# Minibinder design against an ABM domain-containing protein

The target is an ABM domain-containing protein from Actinomycetes.

Target sequence: MIRVLVPTTVKQGDLAEVLRLYDELVTETRKEDGCINYELLQRTDNPCELVLAEEWESQEHLDAHTHTEHFVRLVEALDKLETAAPAQIFTKVL

Starting binder sequence: QELTREEFEREYRRARRQFRERYRQIAEAARREGIENALDNPDYRAELRRQMREFRRFLRRLYRRAGEATRAPFGRQLSYYLNAPDDDQ

Folding the sequences together gives this model.
């Protein structure tokens, strides 16, 4: 199992559009083979600070995800609006 | 020789398109053999893993040929490739 965390920061004026793009990304990604979990988290004390949290059956499933039409299109759109930290990729140890 | 930002982005997009095409071709070959998902077959899964490994190695080499200003801002999609395990172990 592979876990992925992508912290991101958005200007307040762009938040609504970023959330719309993530809504489509989450919706389409949850249909993919090997997607165990895919959700966008928002800090309770700062709505402009978000984390995309993912869980995949394997590295190969995550690799396939990064080639889907929805990933390439929506992440390119998000890159213009948000400041995302590099994706952090983990295996579970406990 | 150090790549400009425009050269780096062009080479990255070209490599990504080529990799997506190879991935699609492998998935289509699997489907022609009655395998709905190539990742469910050990031979096709191994081939897809090999293609991704080669793509990551190319991206690492491309990244090392880029100047510091080109390296600093990295789209998160590149981090999926660069932060994944590189080896074949």
């Amino acid at each position: 199992m592979i876990r992925v965390l992508v912290p991101t920061t958005v200007k307040q004026g762009d938040l609504a559009e970023v959330l719309r793009l993530y809504d489509e990304l989450v919706t389409e990604t949850r249909k993919e083979d090997g997607c165990i979990n895919y959700e966008l988290l928002q800090r309770t004390d700062n709505p402009c600070e978000l984390v995309l949290a993912e869980e995949w059956e394997s590295q190969e499933h995550l690799d396939a995800h990064t080639h889907t039409e929805h990933f390439v299109r929506l992440v390119e759109a998000l890159d213009k609006l948000e400041t995302a930290a590099p994706a952090q990729i983990f295996t579970k140890v406990l | 020789q150090e790549l400009t930002r425009e050269e780096f982005e062009r080479e990255y997009r070209r490599a990504r398109r080529q990799f997506r095409e190879r991935y699609r071709q492998i998935a289509e070959a699997a489907r022609r053999e009655g395998i709905e998902n190539a990742l469910d077959n050990p031979d096709y899964r191994a081939e897809l893993r090999r293609q991704m490994r080669e793509f990551r190695r190319f991206l690492r080499r491309l990244y090392r040929r880029a100047g510091e200003a080109t390296r600093a801002p990295f789209g998160r999609q590149l981090s999926y490739y660069l932060n994944a395990p590189d080896d074949d172990q």

All structures and binding outcomes here are computed predictions, with no experimental measurement behind them.

Design 1. F19→Y + S79→R is predicted to impair binding severely. In the starting binder, F19 on helix 1 rests against target H67, while S79 on helix 4 lies against target P86 and A87 and hydrogen-bonds to the A87 backbone. The variant cannot be placed reliably on the target, so its contacts are unknown and neither change can be singled out. The starting binder remains the parent sequence.

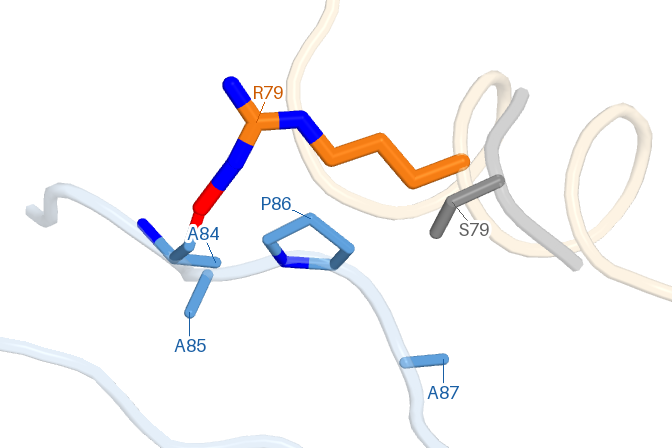
Binder S79→R beside target A84, A85, P86 and A87, with the old side chain in gray, the new one in orange and target residues in blue. Each close-up shows one of several predicted models, with close polar atoms joined by dashes; the text follows the consensus of the predictions, so the two can differ.

Design 2. L48→F is computed to be favorable. The leucine, on binder helix 2, makes no consistent contact with the target, whereas the phenylalanine lies against E60, D63 and A64 of a target helix. The larger ring probably covers surface that leucine cannot reach, outweighing a lost hydrogen bond between binder N37 and target D33. F48 enters the parent sequence.

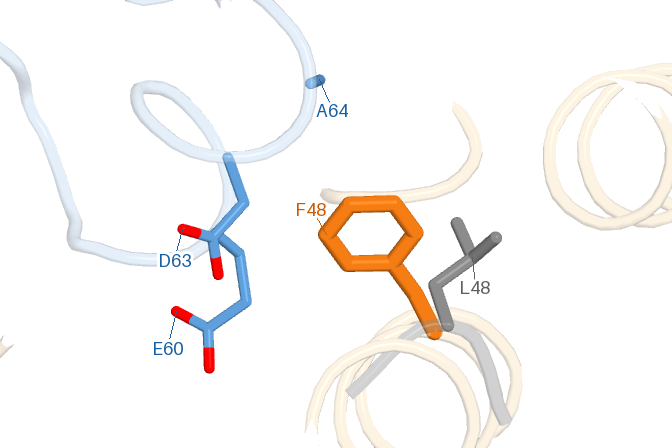
Binder L48→F with target E60, D63 and A64.

Design 3. P73→R underperforms the parent sequence in silico. Either residue at this binder loop position only grazes target D79, so the added positive charge yields no salt bridge. Elsewhere, binder R76 gains contact with target V75, and binder Y23 loses contact with target A64. These shifts do not clearly explain the result, though proline's rigidity may help shape the loop. P73 stays.

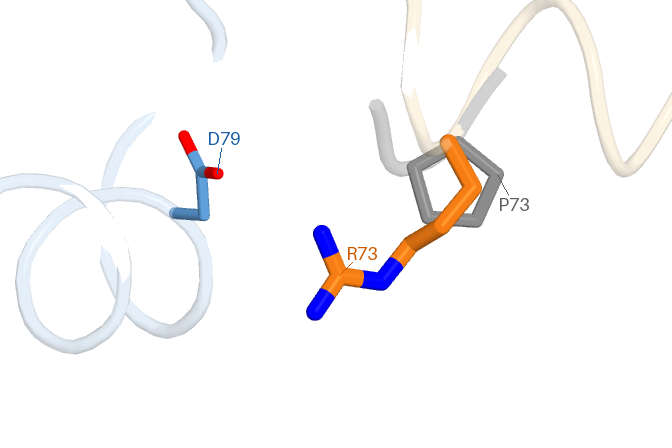
Binder P73→R near target D79.

Design 4. R20→L + Y80→N is predicted to destabilize the complex greatly. In the parent sequence, R20 on helix 1 leans on target H67 and hydrogen-bonds to its backbone. Binder Y80, on helix 4, sits among target L62, T66, F71 and A87 and hydrogen-bonds to target E54. No dependable bound arrangement emerges for the variant. Shortening either side chain could be responsible, and both changes are dropped.

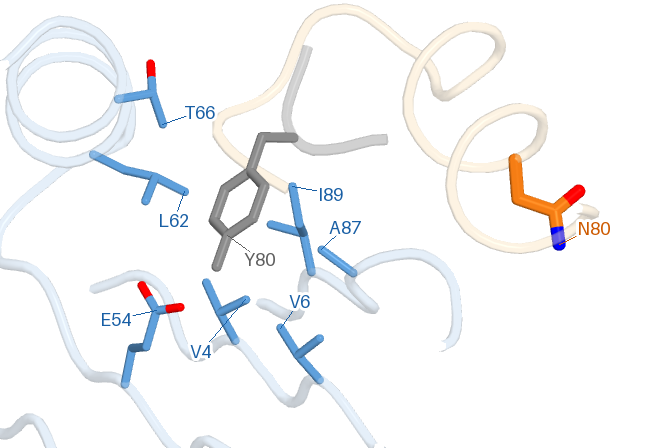
Binder Y80→N, laid onto the parent sequence's pose, with target residues including E54, L62, T66 and A87.

Design 5. F19→M + S79→G is predicted to improve binding. Methionine keeps the contact that phenylalanine makes with target H67. Glycine gives up the hydrogen bond to the target A87 backbone and only brushes P86, A87 and I89. Binder R76 gains a salt bridge to target D79, while binder Y81 loses its hydrogen bond to the target T66 backbone. Removing a side chain may let helix 4 settle differently, but neither change is tested alone. Both join the parent sequence.

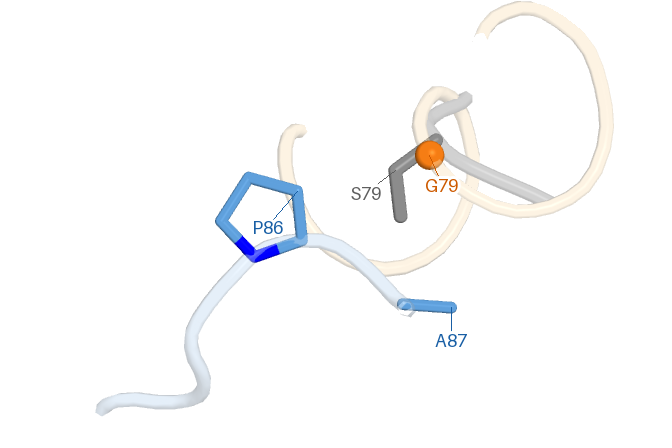
Binder S79→G next to target P86 and A87.

Design 6. M19→L + R20→H is computed to be strongly unfavorable. Binder L19 loses methionine's contact with target H67. Binder H20 preserves arginine's packing and backbone hydrogen bond at H67 but no longer reaches target V72. Binder F48 also comes away from target E60, D63 and A64, and new contacts from binder Y23 and N37 apparently do not compensate. The pair may alter how the helices sit on the target, and it is not kept.

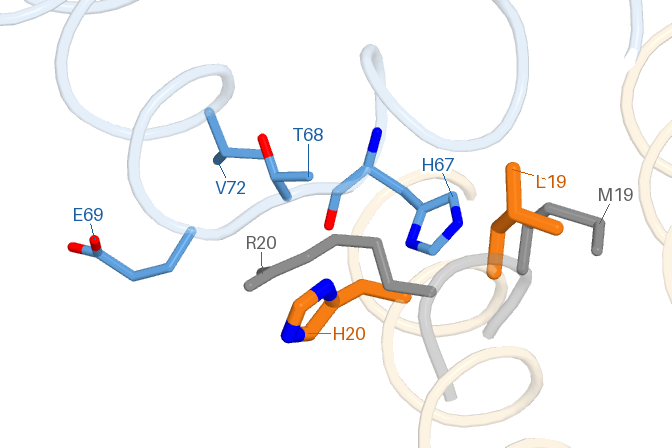
Binder M19→L + R20→H with target H67, T68, E69 and V72.

Design 7. N37→I + Y80→H is predicted to be very harmful. Binder loop residue 37 touches target D33 both before and after. Histidine at binder position 80 still meets target L62, T66, F71 and A87, but loses both the packing and the hydrogen bond with E54, presumably because it falls short of the tyrosine hydroxyl's reach. The salt bridge from binder R76 to target D79 also disappears. The contacts point toward position 80 without isolating it, and the parent sequence stands.

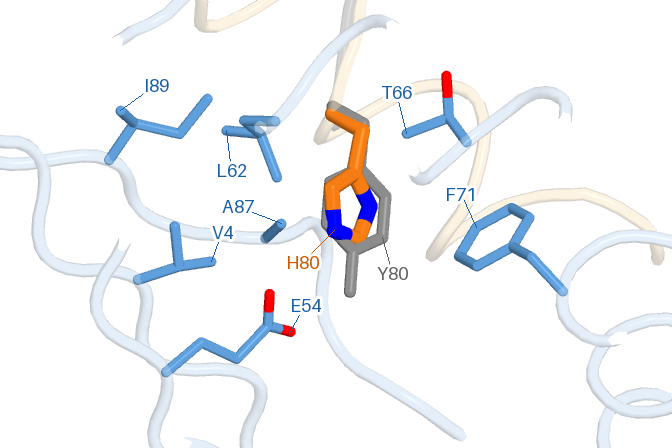
Binder Y80→H among target residues including E54, L62, T66, F71 and A87.

Design 8. P85→D is predicted to be harmless, with no clear benefit. The proline, in a loop near the binder's C-terminus, only skims target Q59 and I89, and the aspartate has no lasting contact. This position appears to contribute little to the interface. The parent sequence keeps P85.

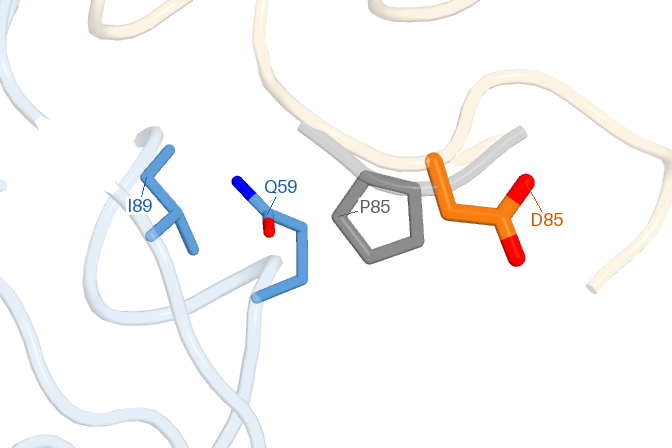
Binder P85→D near target Q59 and I89.

Design 9. L39→F is predicted to impair binding. Leucine in this binder loop rests on target E60 and H61, and phenylalanine adds A64 to them. Binder Y23 and N37 gain contacts too, but binder F48 loses target E60 and D63. The bulkier ring may compete with F48 for the same stretch of target helix, so that a local gain costs better packing nearby. L39 is retained.

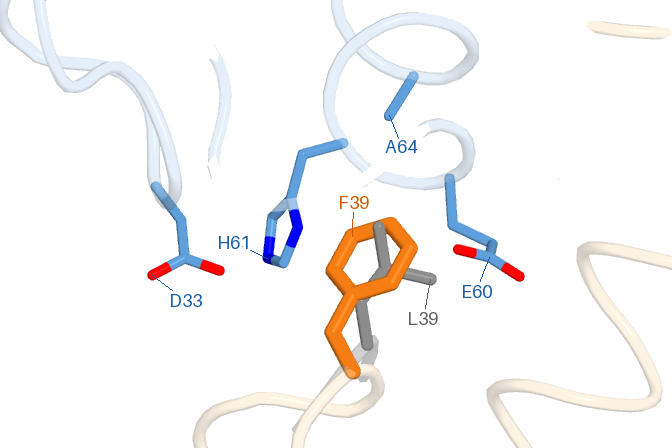
Binder L39→F with target D33, E60, H61 and A64.

Design 10. With N83→M, predicted binding is essentially unchanged. The asparagine on binder helix 4 hydrogen-bonds to the backbone of target A87, while methionine makes only glancing contact with target A87 and I89. That bond seems dispensable, perhaps because water can satisfy the backbone about as well. The change is not carried forward.

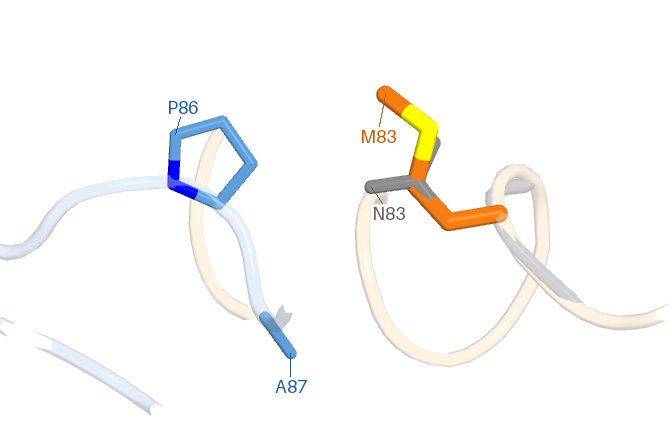
Binder N83→M beside target P86 and A87.

Design 11. G79→I underperforms by a wide margin in silico. Isoleucine presses against target P86 and A87, which glycine hardly meets. However, binder R76 loses its salt bridge to target D79, the hydrogen bond from binder Y81 moves from the side chain of target T66 to its backbone, and binder D40 approaches the like-charged target E57. A bulky, branched residue here probably pushes helix 4 out of place. G79 stays.

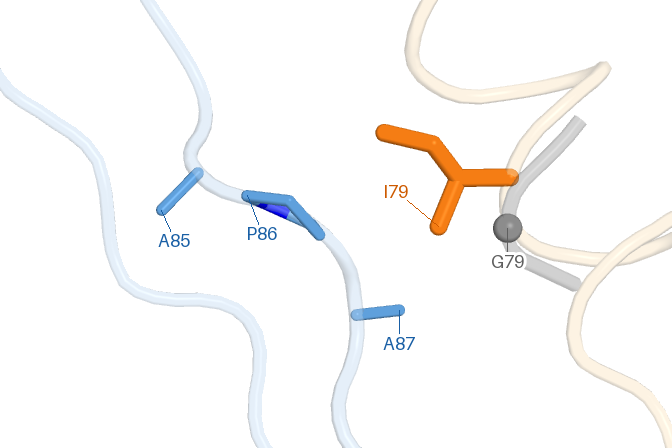
Binder G79→I with target A85, P86 and A87.

Design 12. M19→N + R45→Y is computed to be unfavorable. Each new residue keeps the old contact and adds a hydrogen bond: binder N19 to target H67, and Y45, on binder helix 2, to target E60. Among other shifts, binder F48 loses its packing against target E60 and D63. Hydrogen bonds must repay the cost of shedding water, and these may not offset the lost packing. Neither change is adopted.

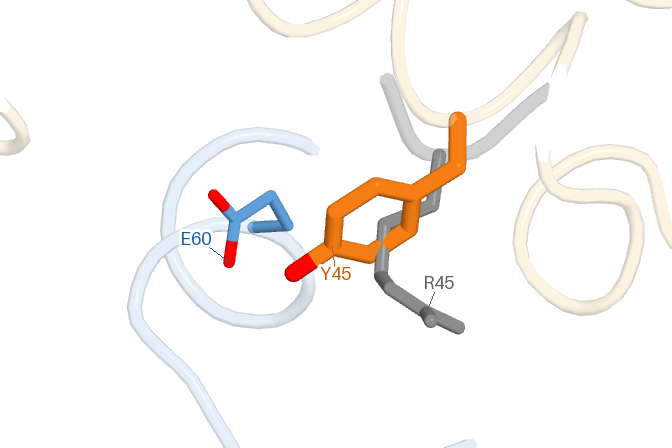
Binder R45→Y next to target E60.

Design 13. R56→K + Y80→H is predicted to destabilize the complex severely. Lysine on binder helix 2 preserves arginine's salt bridge to target D63. Binder H80 retains only target T66, losing E54, L62, F71 and A87, and its helix 4 neighbors Q77, Y81 and N83 lose contacts as well. Since design 7 shares this histidine, removal of the tyrosine is the likeliest cause, although it comes with another change each time. The parent sequence is unchanged.

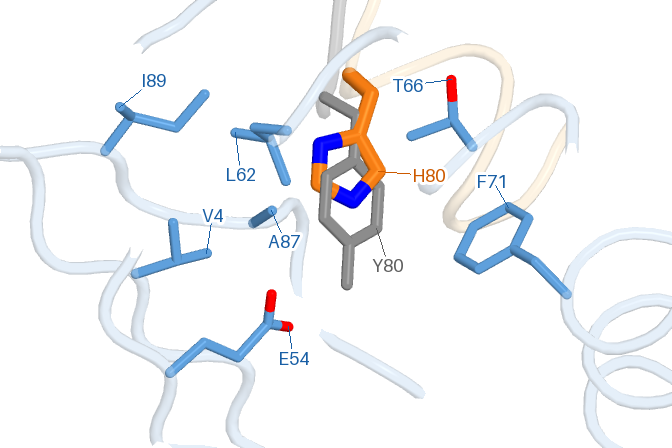
Binder Y80→H with target V4, E54, L62, T66, F71, A87 and I89.

Design 14. L39→D is predicted to be highly harmful. Leucine's packing against target E60 and H61 is lost, and the aspartate puts a negative charge close to target D33. Binder F48 also loses target E60, although binder N37 regains its hydrogen bond to D33. Lost nonpolar contact and repulsion from an acidic surface are plausible causes. With design 9, this suggests that a medium-sized hydrophobic residue suits the position, and L39 remains.

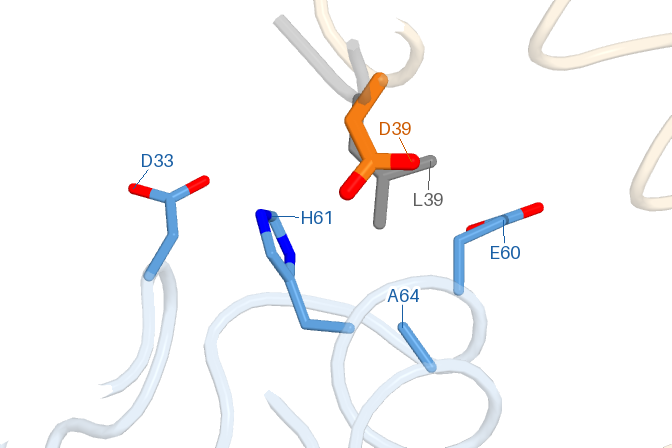
Binder L39→D near target D33, E60, H61 and A64.

Design 15. Y23→W outperforms the parent sequence in silico. Both aromatic residues reach from binder helix 1 to target A64. Nearby, binder F48 gains contact with target H67 as binder F55 loses it. The broader indole may cover the small alanine more fully or help seat F48, though the contacts differ too little to settle this. W23 becomes part of the parent sequence.

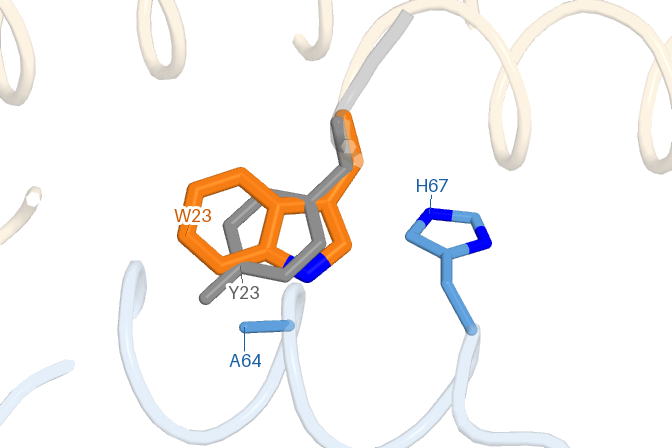
Binder Y23→W with target A64 and H67.

Design 16. F48→W + R56→H is predicted to impair binding. Tryptophan keeps phenylalanine's contacts with target E60, D63, A64 and H67 and adds a hydrogen bond to the E60 backbone. At binder position 56, a mostly neutral histidine turns the salt bridge with target D63 into a hydrogen bond. The lost charge pair is a plausible cost, but strain from the larger ring cannot be excluded. F48 and R56 are kept.

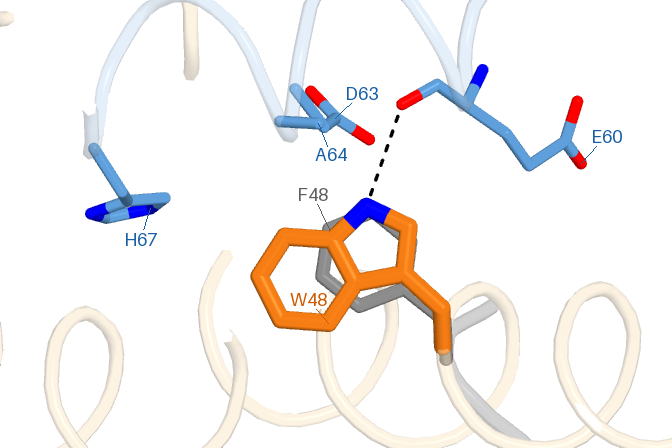
Binder F48→W beside target E60, D63, A64 and H67.

Design 17. R16→N + W23→F is computed to be unfavorable. On binder helix 1, position 16 trades a salt bridge with target E76 for a hydrogen bond to target H67, while F23 still touches target A64. Contact with H67 passes from binder F48 back to F55, and binder D40 nears the like-charged target E57. The lost charge, the smaller ring or both could be responsible, and neither change is retained.

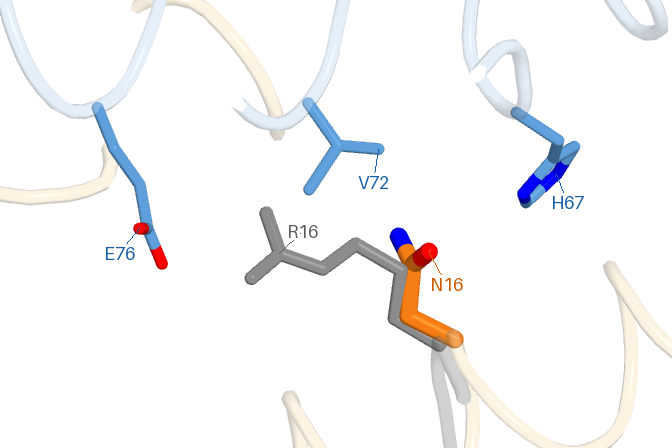
Binder R16→N with target H67, V72 and E76.

Design 18. E9→R is predicted to be neutral. Neither residue at this site on binder helix 1 makes sustained contact with the target, so the charge reversal is probably too far from the interface to matter. The parent sequence keeps E9.

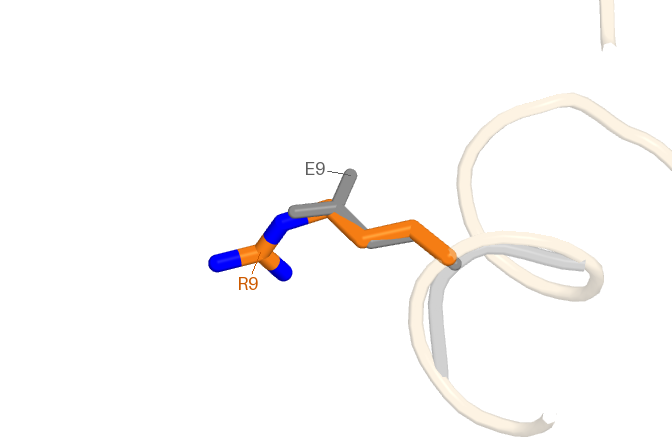
Binder E9→R, with no target residue close enough to be drawn.

The best sequence overall is that of design 15, which carries F19→M + Y23→W + L48→F + S79→G. It far outperforms the starting binder in silico, and its interface is predicted with confidence.

Final binder sequence: QELTREEFEREYRRARRQMRERWRQIAEAARREGIENALDNPDYRAEFRRQMREFRRFLRRLYRRAGEATRAPFGRQLGYYLNAPDDDQ

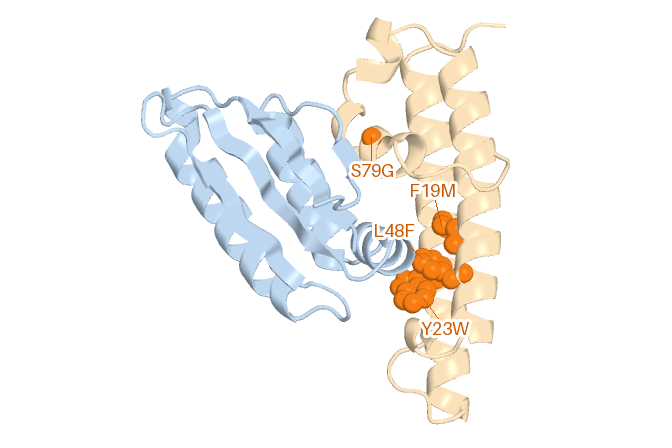
The whole final complex, with the target in pale blue, the binder in pale orange and the side chains that differ from the start as orange spheres.

The predictions favor a binder that covers the target helix from E60 to H67 with well-fitted, largely nonpolar side chains. Binder F48 and W23 are each supported by a single change, and L39 is preferred to both a larger ring and an acid. Binder M19 and R20 meet target H67, though they are only ever changed in combination. Changes that draw F48 away from this helix are consistently computed to be unfavorable, even when they add contacts elsewhere.

On binder helix 4, the predictions favor tyrosine at position 80, with its ring among target L62, T66, F71 and A87 and a hydrogen bond to target E54. Neighboring position 79 appears to need a very small residue. Around this packing, binder arginines pair with the target's acids: R13 and R16 with E76, R49 with E60, R56 with D63, and R76 with D79 and E82. The predictions argue against bulk at binder position 79, negative charge at 39, shorter replacements for Y80 and, more tentatively, trading salt bridges for hydrogen bonds. Added positive charge that finds no partner, as at binder positions 9 and 73, brings no predicted benefit.